Q: What is the starting design, and how does it sit on its target?

A: It is a nanobody against an HNH endonuclease from Aeromicrobium. Every structure and binding outcome here is a computed prediction, not a measurement.

Target: MSTTSRFSEETRAVILARAGYCCELCGRSSRIWSGWSVHHRRPARMGGDRRPETRGAANGVLLCGSGVDGCHGWIESHPAEARGKGLILRRDEIPAEVVVELKRGAVLLDDRGGFELAA

Starting nanobody: EVQLAESGGGLVEPGGSLRLSCAASGRISGDTIMGWGRQAPGKQRELVATITSGGTTQYVDSVKGRFTISRDNAKNTVYLQMNSLKPEDTAVYYCNAYYLTSNGRPKLSWGQGTQVTVSS

Backbone model:
Amino acid sequence: MSTTSRFSEETRAVILARAGYCCELCGRSSRIWSGWSVHHRRPARMGGDRRPETRGAANGVLLCGSGVDGCHGWIESHPAEARGKGLILRRDEIPAEVVVELKRGAVLLDDRGGFELAA
Amino acid sequence: EVQLAESGGGLVEPGGSLRLSCAASGRISGDTIMGWGRQAPGKQRELVATITSGGTTQYVDSVKGRFTISRDNAKNTVYLQMNSLKPEDTAVYYCNAYYLTSNGRPKLSWGQGTQVTVSS
């Protein structure tokens, strides 16, 4: 499974804190949902991705559901729309440099659990 | 799978202190992130603090310098020391754990909560 591309415990904690225990796309509280997941905006492919930003907090978004339900499932079934929102990135994109549209607004994420509004 | 039991809530005057405890039972991996959230009436549950198995902490800005989260991995217990309490800290405080189930799926579990009331 995932090795070099997996978010560390520390990075997952940073993402949970940034999200405030809420789904970052729909705003729903984590208490309501089981099976919560951190989505990789720029996916790791077979063979992995050793670039450090793949495992950085700017590449992760806390979403309700799984790959088949909730907001995470929506991304998997609507890739064109998700790409338009910055939720799916190309291999040459740097997550901290691409705006993502979340419940809190259109933002740039950093790798330290911060964000800034893009407008 | 993971059961969480909070204790330590109560009524306290502004400026006072309380210490919350949360004992986790059930199957807990070494990668379990524990934490505290709170919910005031009419509001959505918000983050208060998190702590990793290695002791790295995060806090919401409104409690920094006043609240301290700590963890005893041997007892699977997390604590929240709350100092300089303010009326706006009044809420039900919930312990949580973010962990992988036996099937490798992530789960966020919450306790039933303990009431903290800061009243002047």

Numbering runs sequentially along each chain, without an antibody scheme. The binder's Ile33, Thr52, Ser53, Gln58 and Tyr98 lie along a target helix spanning Glu9 to Ala17. Its Leu47, Asn96 and Trp110 gather around the target's Tyr21, while Pro106 in CDR3 rests on the target's strand residue Trp36.

Q: Is any binding penalty predicted from Pro106Val?

A: Yes, a penalty. Proline packs against the target's Trp36, whereas the valine mutant has no reliable pose. Losing the ring may loosen CDR3 in this setting. The starting sequence remains the working design.

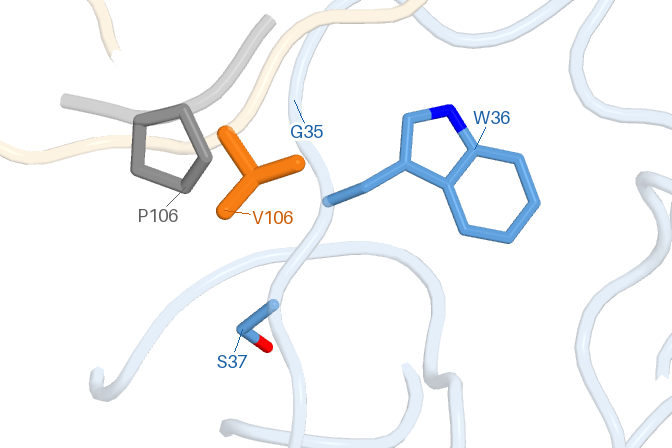
Pro106Val near the target's Gly35, Trp36 and Ser37, with the old side chain gray, the new one orange and target residues blue. Each close-up shows one of several predicted models, with close polar atoms joined by dashes; some don't hold up in repeat predictions, and the text doesn't count them.

Q: Up, down or flat: how does Thr50Tyr/Pro106Gln affect predicted binding?

A: Flat. In CDR2, Thr50 only grazes the target's Tyr21, while the larger tyrosine reaches Ala13. Residue 106 trades the target's Trp36 for Arg12, and the binder's Tyr98 picks up Val38. The changes may offset one another, and neither is kept.

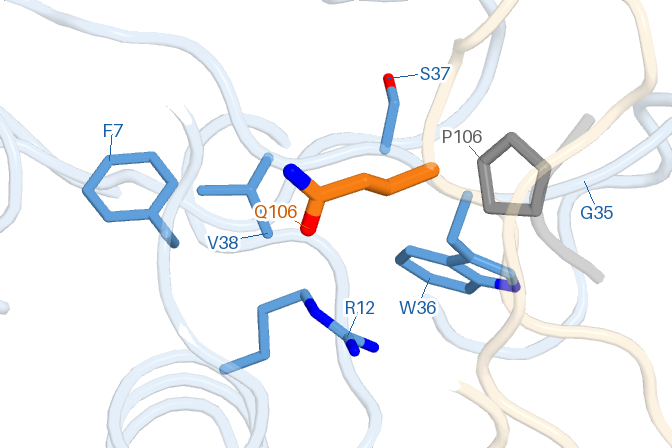
Pro106Gln with the target's Arg12, Trp36 and Val38.

Q: How would affinity compare with Gln58Tyr alone?

A: Predicted affinity is roughly unchanged, so glutamine stays. Either side chain at this CDR2 position lies against the target's Ala17. The binder's Pro106 adds a contact with Ser37, to no evident benefit.

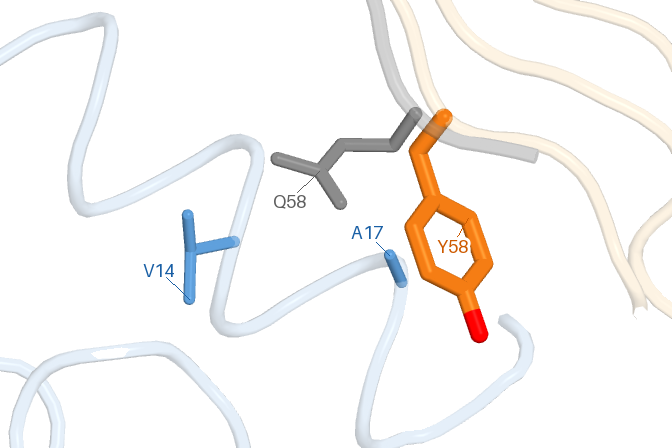
Gln58Tyr beside the target's Val14 and Ala17.

Q: Is Leu108Val expected to keep, gain or lose binding?

A: It is likely to lose binding, and is dropped. Leu108 in CDR3 only brushes the target's Tyr21 and Ser30, yet with valine the pose becomes uncertain. Such light contacts explain little; perhaps the shorter, beta-branched side chain disturbs the loop.

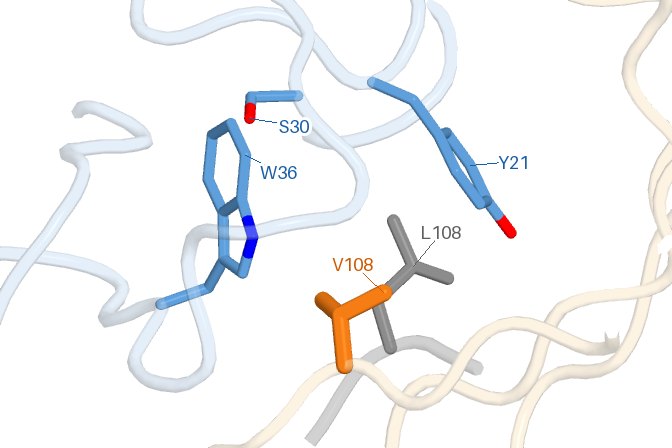
Leu108Val near the target's Tyr21, Ser30 and Trp36.

Q: Is Tyr98Phe/Pro106Val worth synthesizing for tighter binding?

A: Yes, the predicted gain is large, and this becomes the working design. Without its hydroxyl, the ring at CDR3 position 98 shifts from the target's Arg12 and Leu16 to Leu16 and Leu62, a greasier setting. Val106 packs along the target's Trp36, Ser37 and Val38 and makes a backbone-to-backbone hydrogen bond with Trp36. Unlike proline, valine has a backbone NH, which suits pairing with a strand. The binder's Arg105 also gains contact with Ser66, and its own Trp36 forms a backbone hydrogen bond to the target's Tyr21.

Valine alone fares worse, so it seems to need Phe98. Without a Tyr98Phe single mutant, the credit cannot be divided.

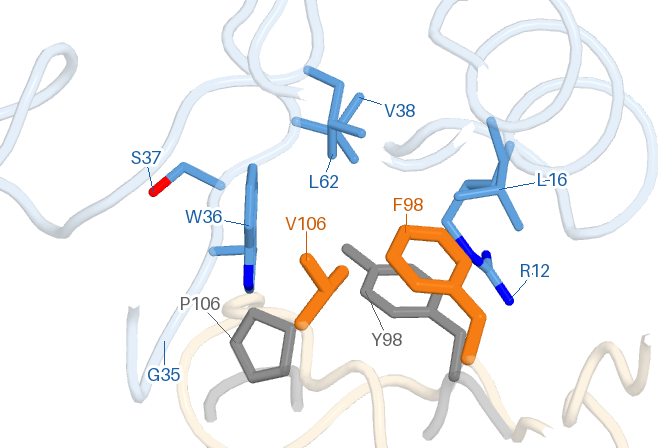
Tyr98Phe/Pro106Val with the target's Arg12, Leu16, Leu62 and Gly35 to Val38.

Q: Does Asn96Ile/Leu100Arg carry any binding penalty?

A: Yes, a large one is predicted, and both CDR3 substitutions are discarded. Isoleucine still packs on the target's Tyr21 but cannot make asparagine's hydrogen bond to it. Leu100 lies against the target's Arg12; arginine instead packs on Arg6 and bonds to the Phe7 backbone, bringing positive charge close to both target arginines. Repulsion or the missing hydrogen bond could be responsible, and new backbone bonds from the binder's Val106 and Leu108 do not compensate.

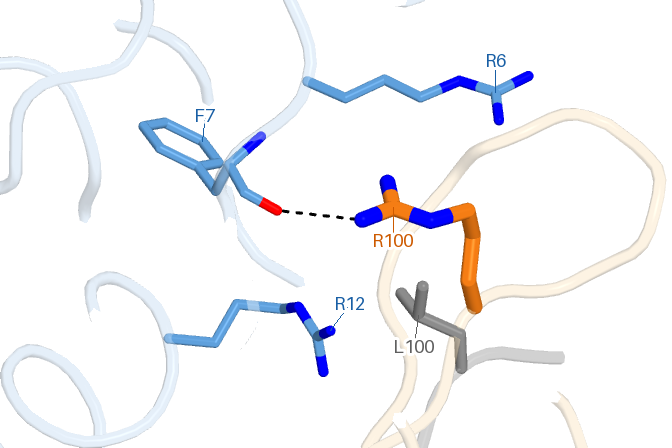
Leu100Arg among the target's Arg6, Phe7 and Arg12.

Q: Does Gly104Asp send predicted binding up, down or nowhere?

A: Up, and it joins the working design. Glycine at this CDR3 position has no stable contact. Aspartate hydrogen-bonds to the target's His40, and its backbone pairs with that of Val38, extending the pairing begun by the binder's Val106. Replacing a flexible glycine may also steady the loop.

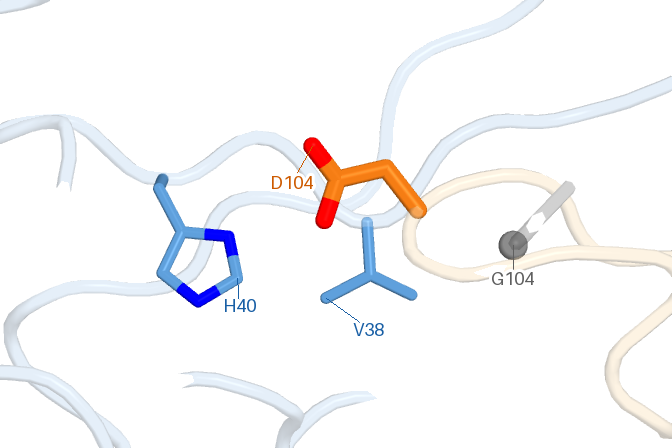
Gly104Asp beside the target's Val38 and His40.

Q: Imagine the working design with only Asp31Ser changed. How does its affinity compare?

A: It is predicted to be lower, so aspartate stays. In the working design, Asp31 of CDR1 packs against the target's Glu9 and holds Arg12 through both a backbone hydrogen bond and a salt bridge. Serine keeps only the backbone bond, suggesting that the charge pairing or the packing matters.

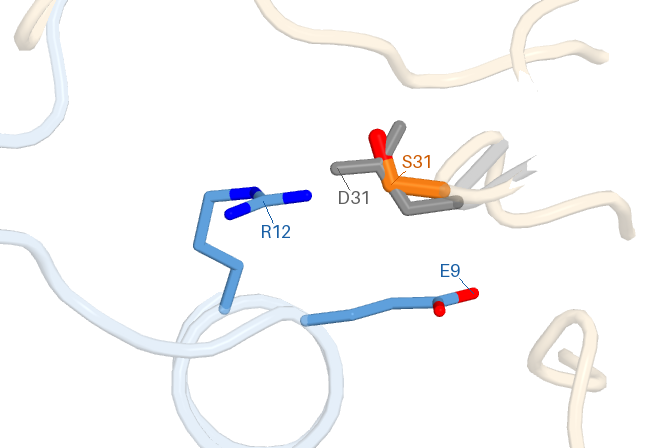
Asp31Ser with the target's Glu9 and Arg12.

Q: Should Gly35Ile keep, gain or lose binding?

A: A loss is expected, and glycine is retained. This CDR1 position hardly meets the target's Tyr21, and isoleucine adds only a glancing touch on Leu16. The binder's Phe98 gains Arg12, but its Trp36 loses the bond to Tyr21, Leu47 leaves Gly20, and Thr52 loses its bond to Glu10. The bulk may nudge the surfaces out of register.

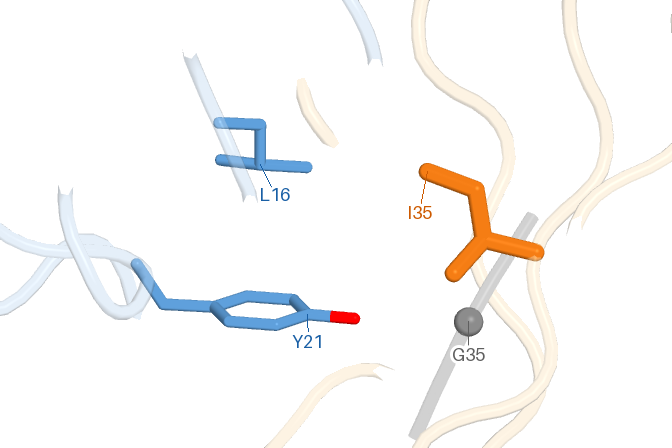
Gly35Ile near the target's Leu16 and Tyr21.

Q: If the goal is tighter binding, is Ile33Glu worth making?

A: No, it is predicted to bind far worse. Ile33 in CDR1 sits against Glu9, Arg12 and Ala13 on the target helix, while the glutamate mutant finds no dependable pose. Burying a carboxylate near Glu9 is probably costly, even with Arg12 nearby. Isoleucine stays.

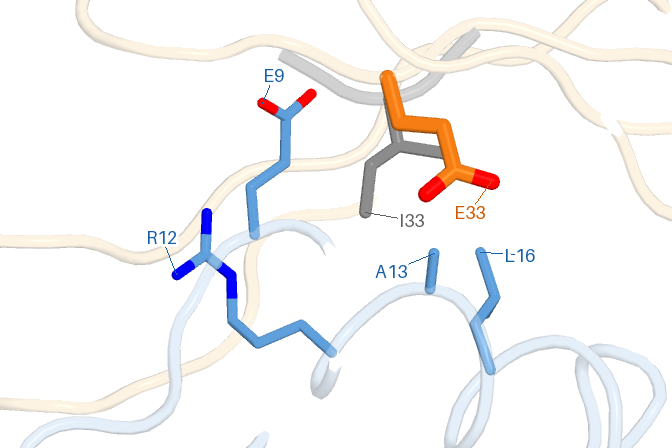
Ile33Glu laid onto the earlier design's pose, with the target's Glu9, Arg12, Ala13 and Leu16.

Q: Any penalty from Asp31Leu?

A: Yes, a large predicted penalty, so it is set aside. Leucine cannot reproduce aspartate's salt bridge to the target's Arg12, and no convincing pose emerges. Serine also lacks that bridge but costs less, so a greasy group between the target's charged Glu9 and Arg12 may be an added burden.

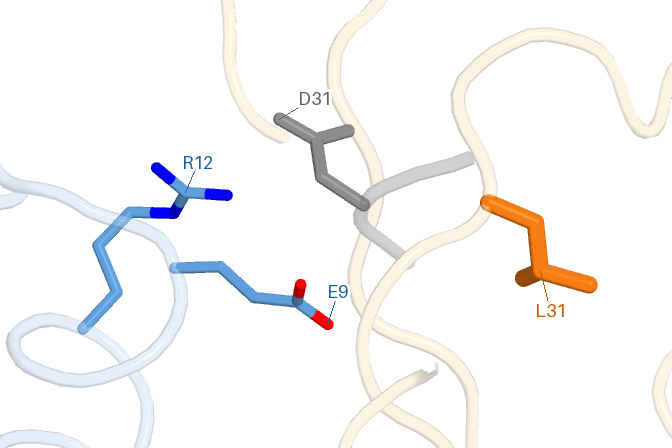
Asp31Leu laid onto the earlier design's pose, with the target's Glu9 and Arg12.

Q: Up, down or flat for Asn103Asp?

A: Flat in the prediction, so asparagine stays. Asn103 in CDR3 hydrogen-bonds to the target's Arg6. Aspartate makes this a salt bridge, packs on Met1 and bonds to its backbone. The target's terminal segment may be too mobile or exposed for these additions to pay.

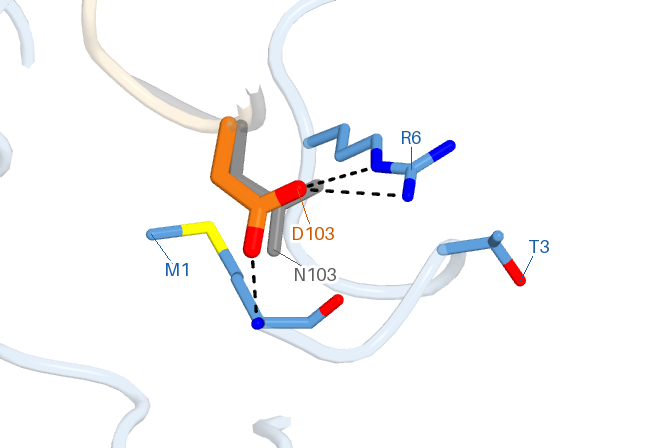
Asn103Asp near the target's Met1, Thr3 and Arg6.

Q: How does a version differing only by Phe98Leu compare in affinity?

A: Its predicted affinity is much lower, and it is not adopted. Phenylalanine spans the target's Leu16 and Leu62; with leucine, the binder's placement is uncertain. Hydrophobicity alone seems insufficient without the ring's reach and flat face.

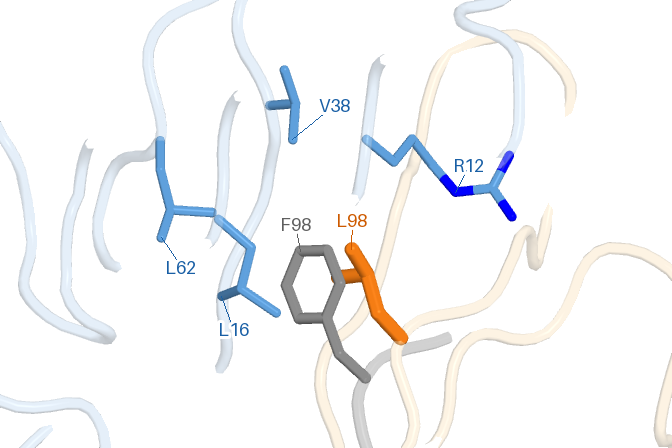
Phe98Leu with the target's Arg12, Leu16, Val38 and Leu62.

Q: Is Asp104Asn expected to keep, gain or lose binding?

A: It is likely to keep it, and the working design retains aspartate. Asparagine loses the hydrogen bond to the target's His40 but preserves the backbone pairing with Val38. The advantage over glycine therefore probably comes from the backbone rather than the charge or the His40 bond.

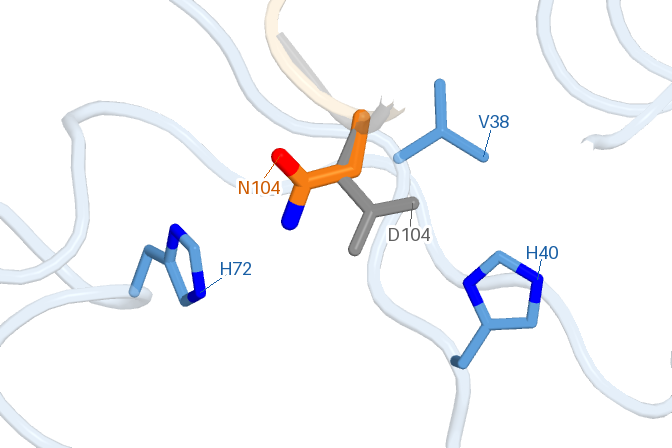
Asp104Asn near the target's Val38, His40 and His72.

Q: Is Gln58Tyr worth synthesizing on the present working design?

A: Yes, it is predicted to bind better and is carried forward. Glutamine here touches the target's Val14 and Ala17, while tyrosine packs on Ala17 only. Elsewhere the binder's Gln44 gains Ser29 and Phe98 gains Arg12, while its Leu47 leaves Ala17 and Trp36 loses the bond to Tyr21. These exchanges do not clearly explain the gain. The same substitution is neutral on the starting design, so its value appears to depend on the altered CDR3.

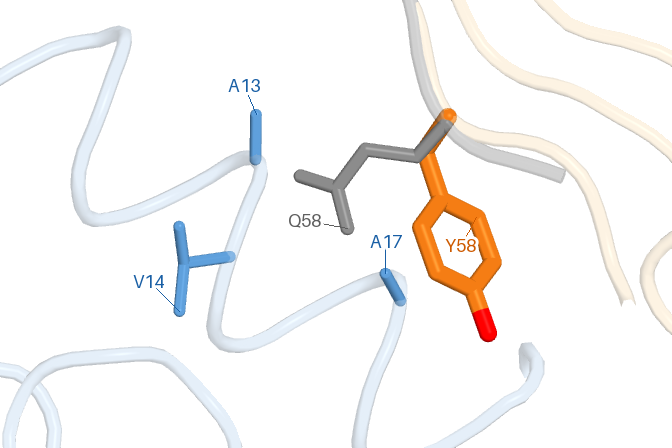
Gln58Tyr beside the target's Ala13, Val14 and Ala17.

Q: With Tyr58 in place, is there any penalty from Phe98Leu?

A: Yes, the predicted penalty is again large, and phenylalanine stays. The ring contacts the target's Arg12, Leu16 and Leu62, but leucine reaches only Leu16, which supports the idea that it underfills the site. The binder's Thr56 also loses its packing on Glu10, and a regained salt bridge from Asp31 to Arg12 does not make up the difference.

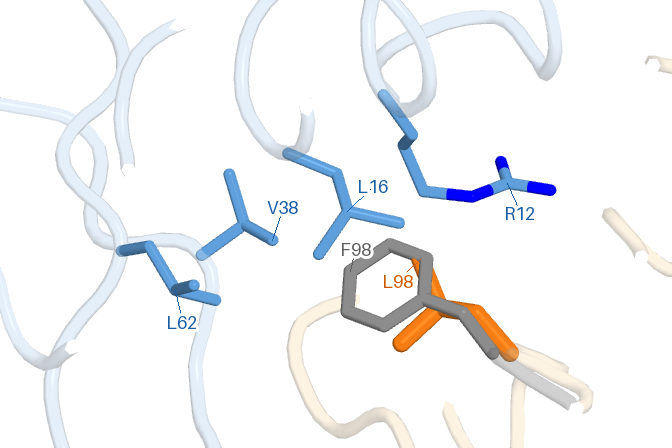
Phe98Leu among the target's Arg12, Leu16, Val38 and Leu62.

Q: Which design comes out best overall?

A: The one carrying Gln58Tyr/Tyr98Phe/Gly104Asp/Pro106Val. It is predicted to bind far better than the start, with a confidently modelled interface.

Final nanobody: EVQLAESGGGLVEPGGSLRLSCAASGRISGDTIMGWGRQAPGKQRELVATITSGGTTYYVDSVKGRFTISRDNAKNTVYLQMNSLKPEDTAVYYCNAFYLTSNDRVKLSWGQGTQVTVSS

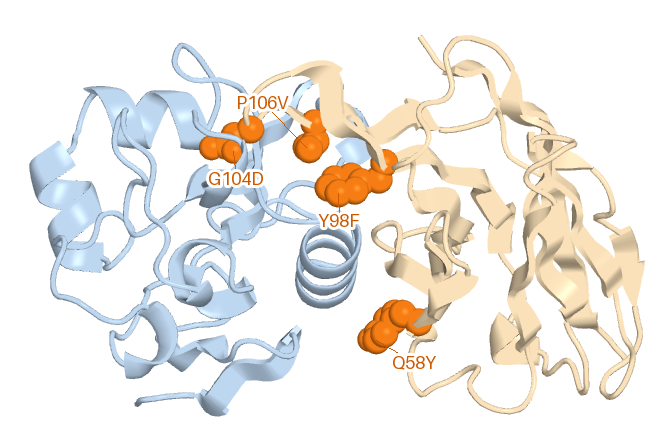
The whole final complex, with the target pale blue, the binder pale orange and side chains that differ from the start as orange spheres.

Q: What does this target want from a binder?

A: The predictions favor hydrophobic packing on the target helix, with the binder's Ile33 against Ala13 and its neighbors and Phe98 reaching across Leu16 and Leu62. They also favor a CDR3 backbone that pairs with the target's Trp36 and Val38, using Val106 in the company of Phe98, and aspartate or asparagine at 104. In that setting, Tyr58 over the target's Ala17 helps.

Around this core, the predictions favor keeping the binder's Asp31 near Arg12, glycine at 35 and leucine at 108. The binder's Thr52 and Ser53 supply hydrogen bonds to Glu10 and Glu9, and its Leu47, Asn96 and Trp110 surround Tyr21, though none of these is varied alone.

The changes to avoid are glutamate at 33, serine or leucine at 31, a bulky isoleucine at 35, the smaller leucine at 98, valine at 108, and isoleucine at 96 combined with arginine at 100.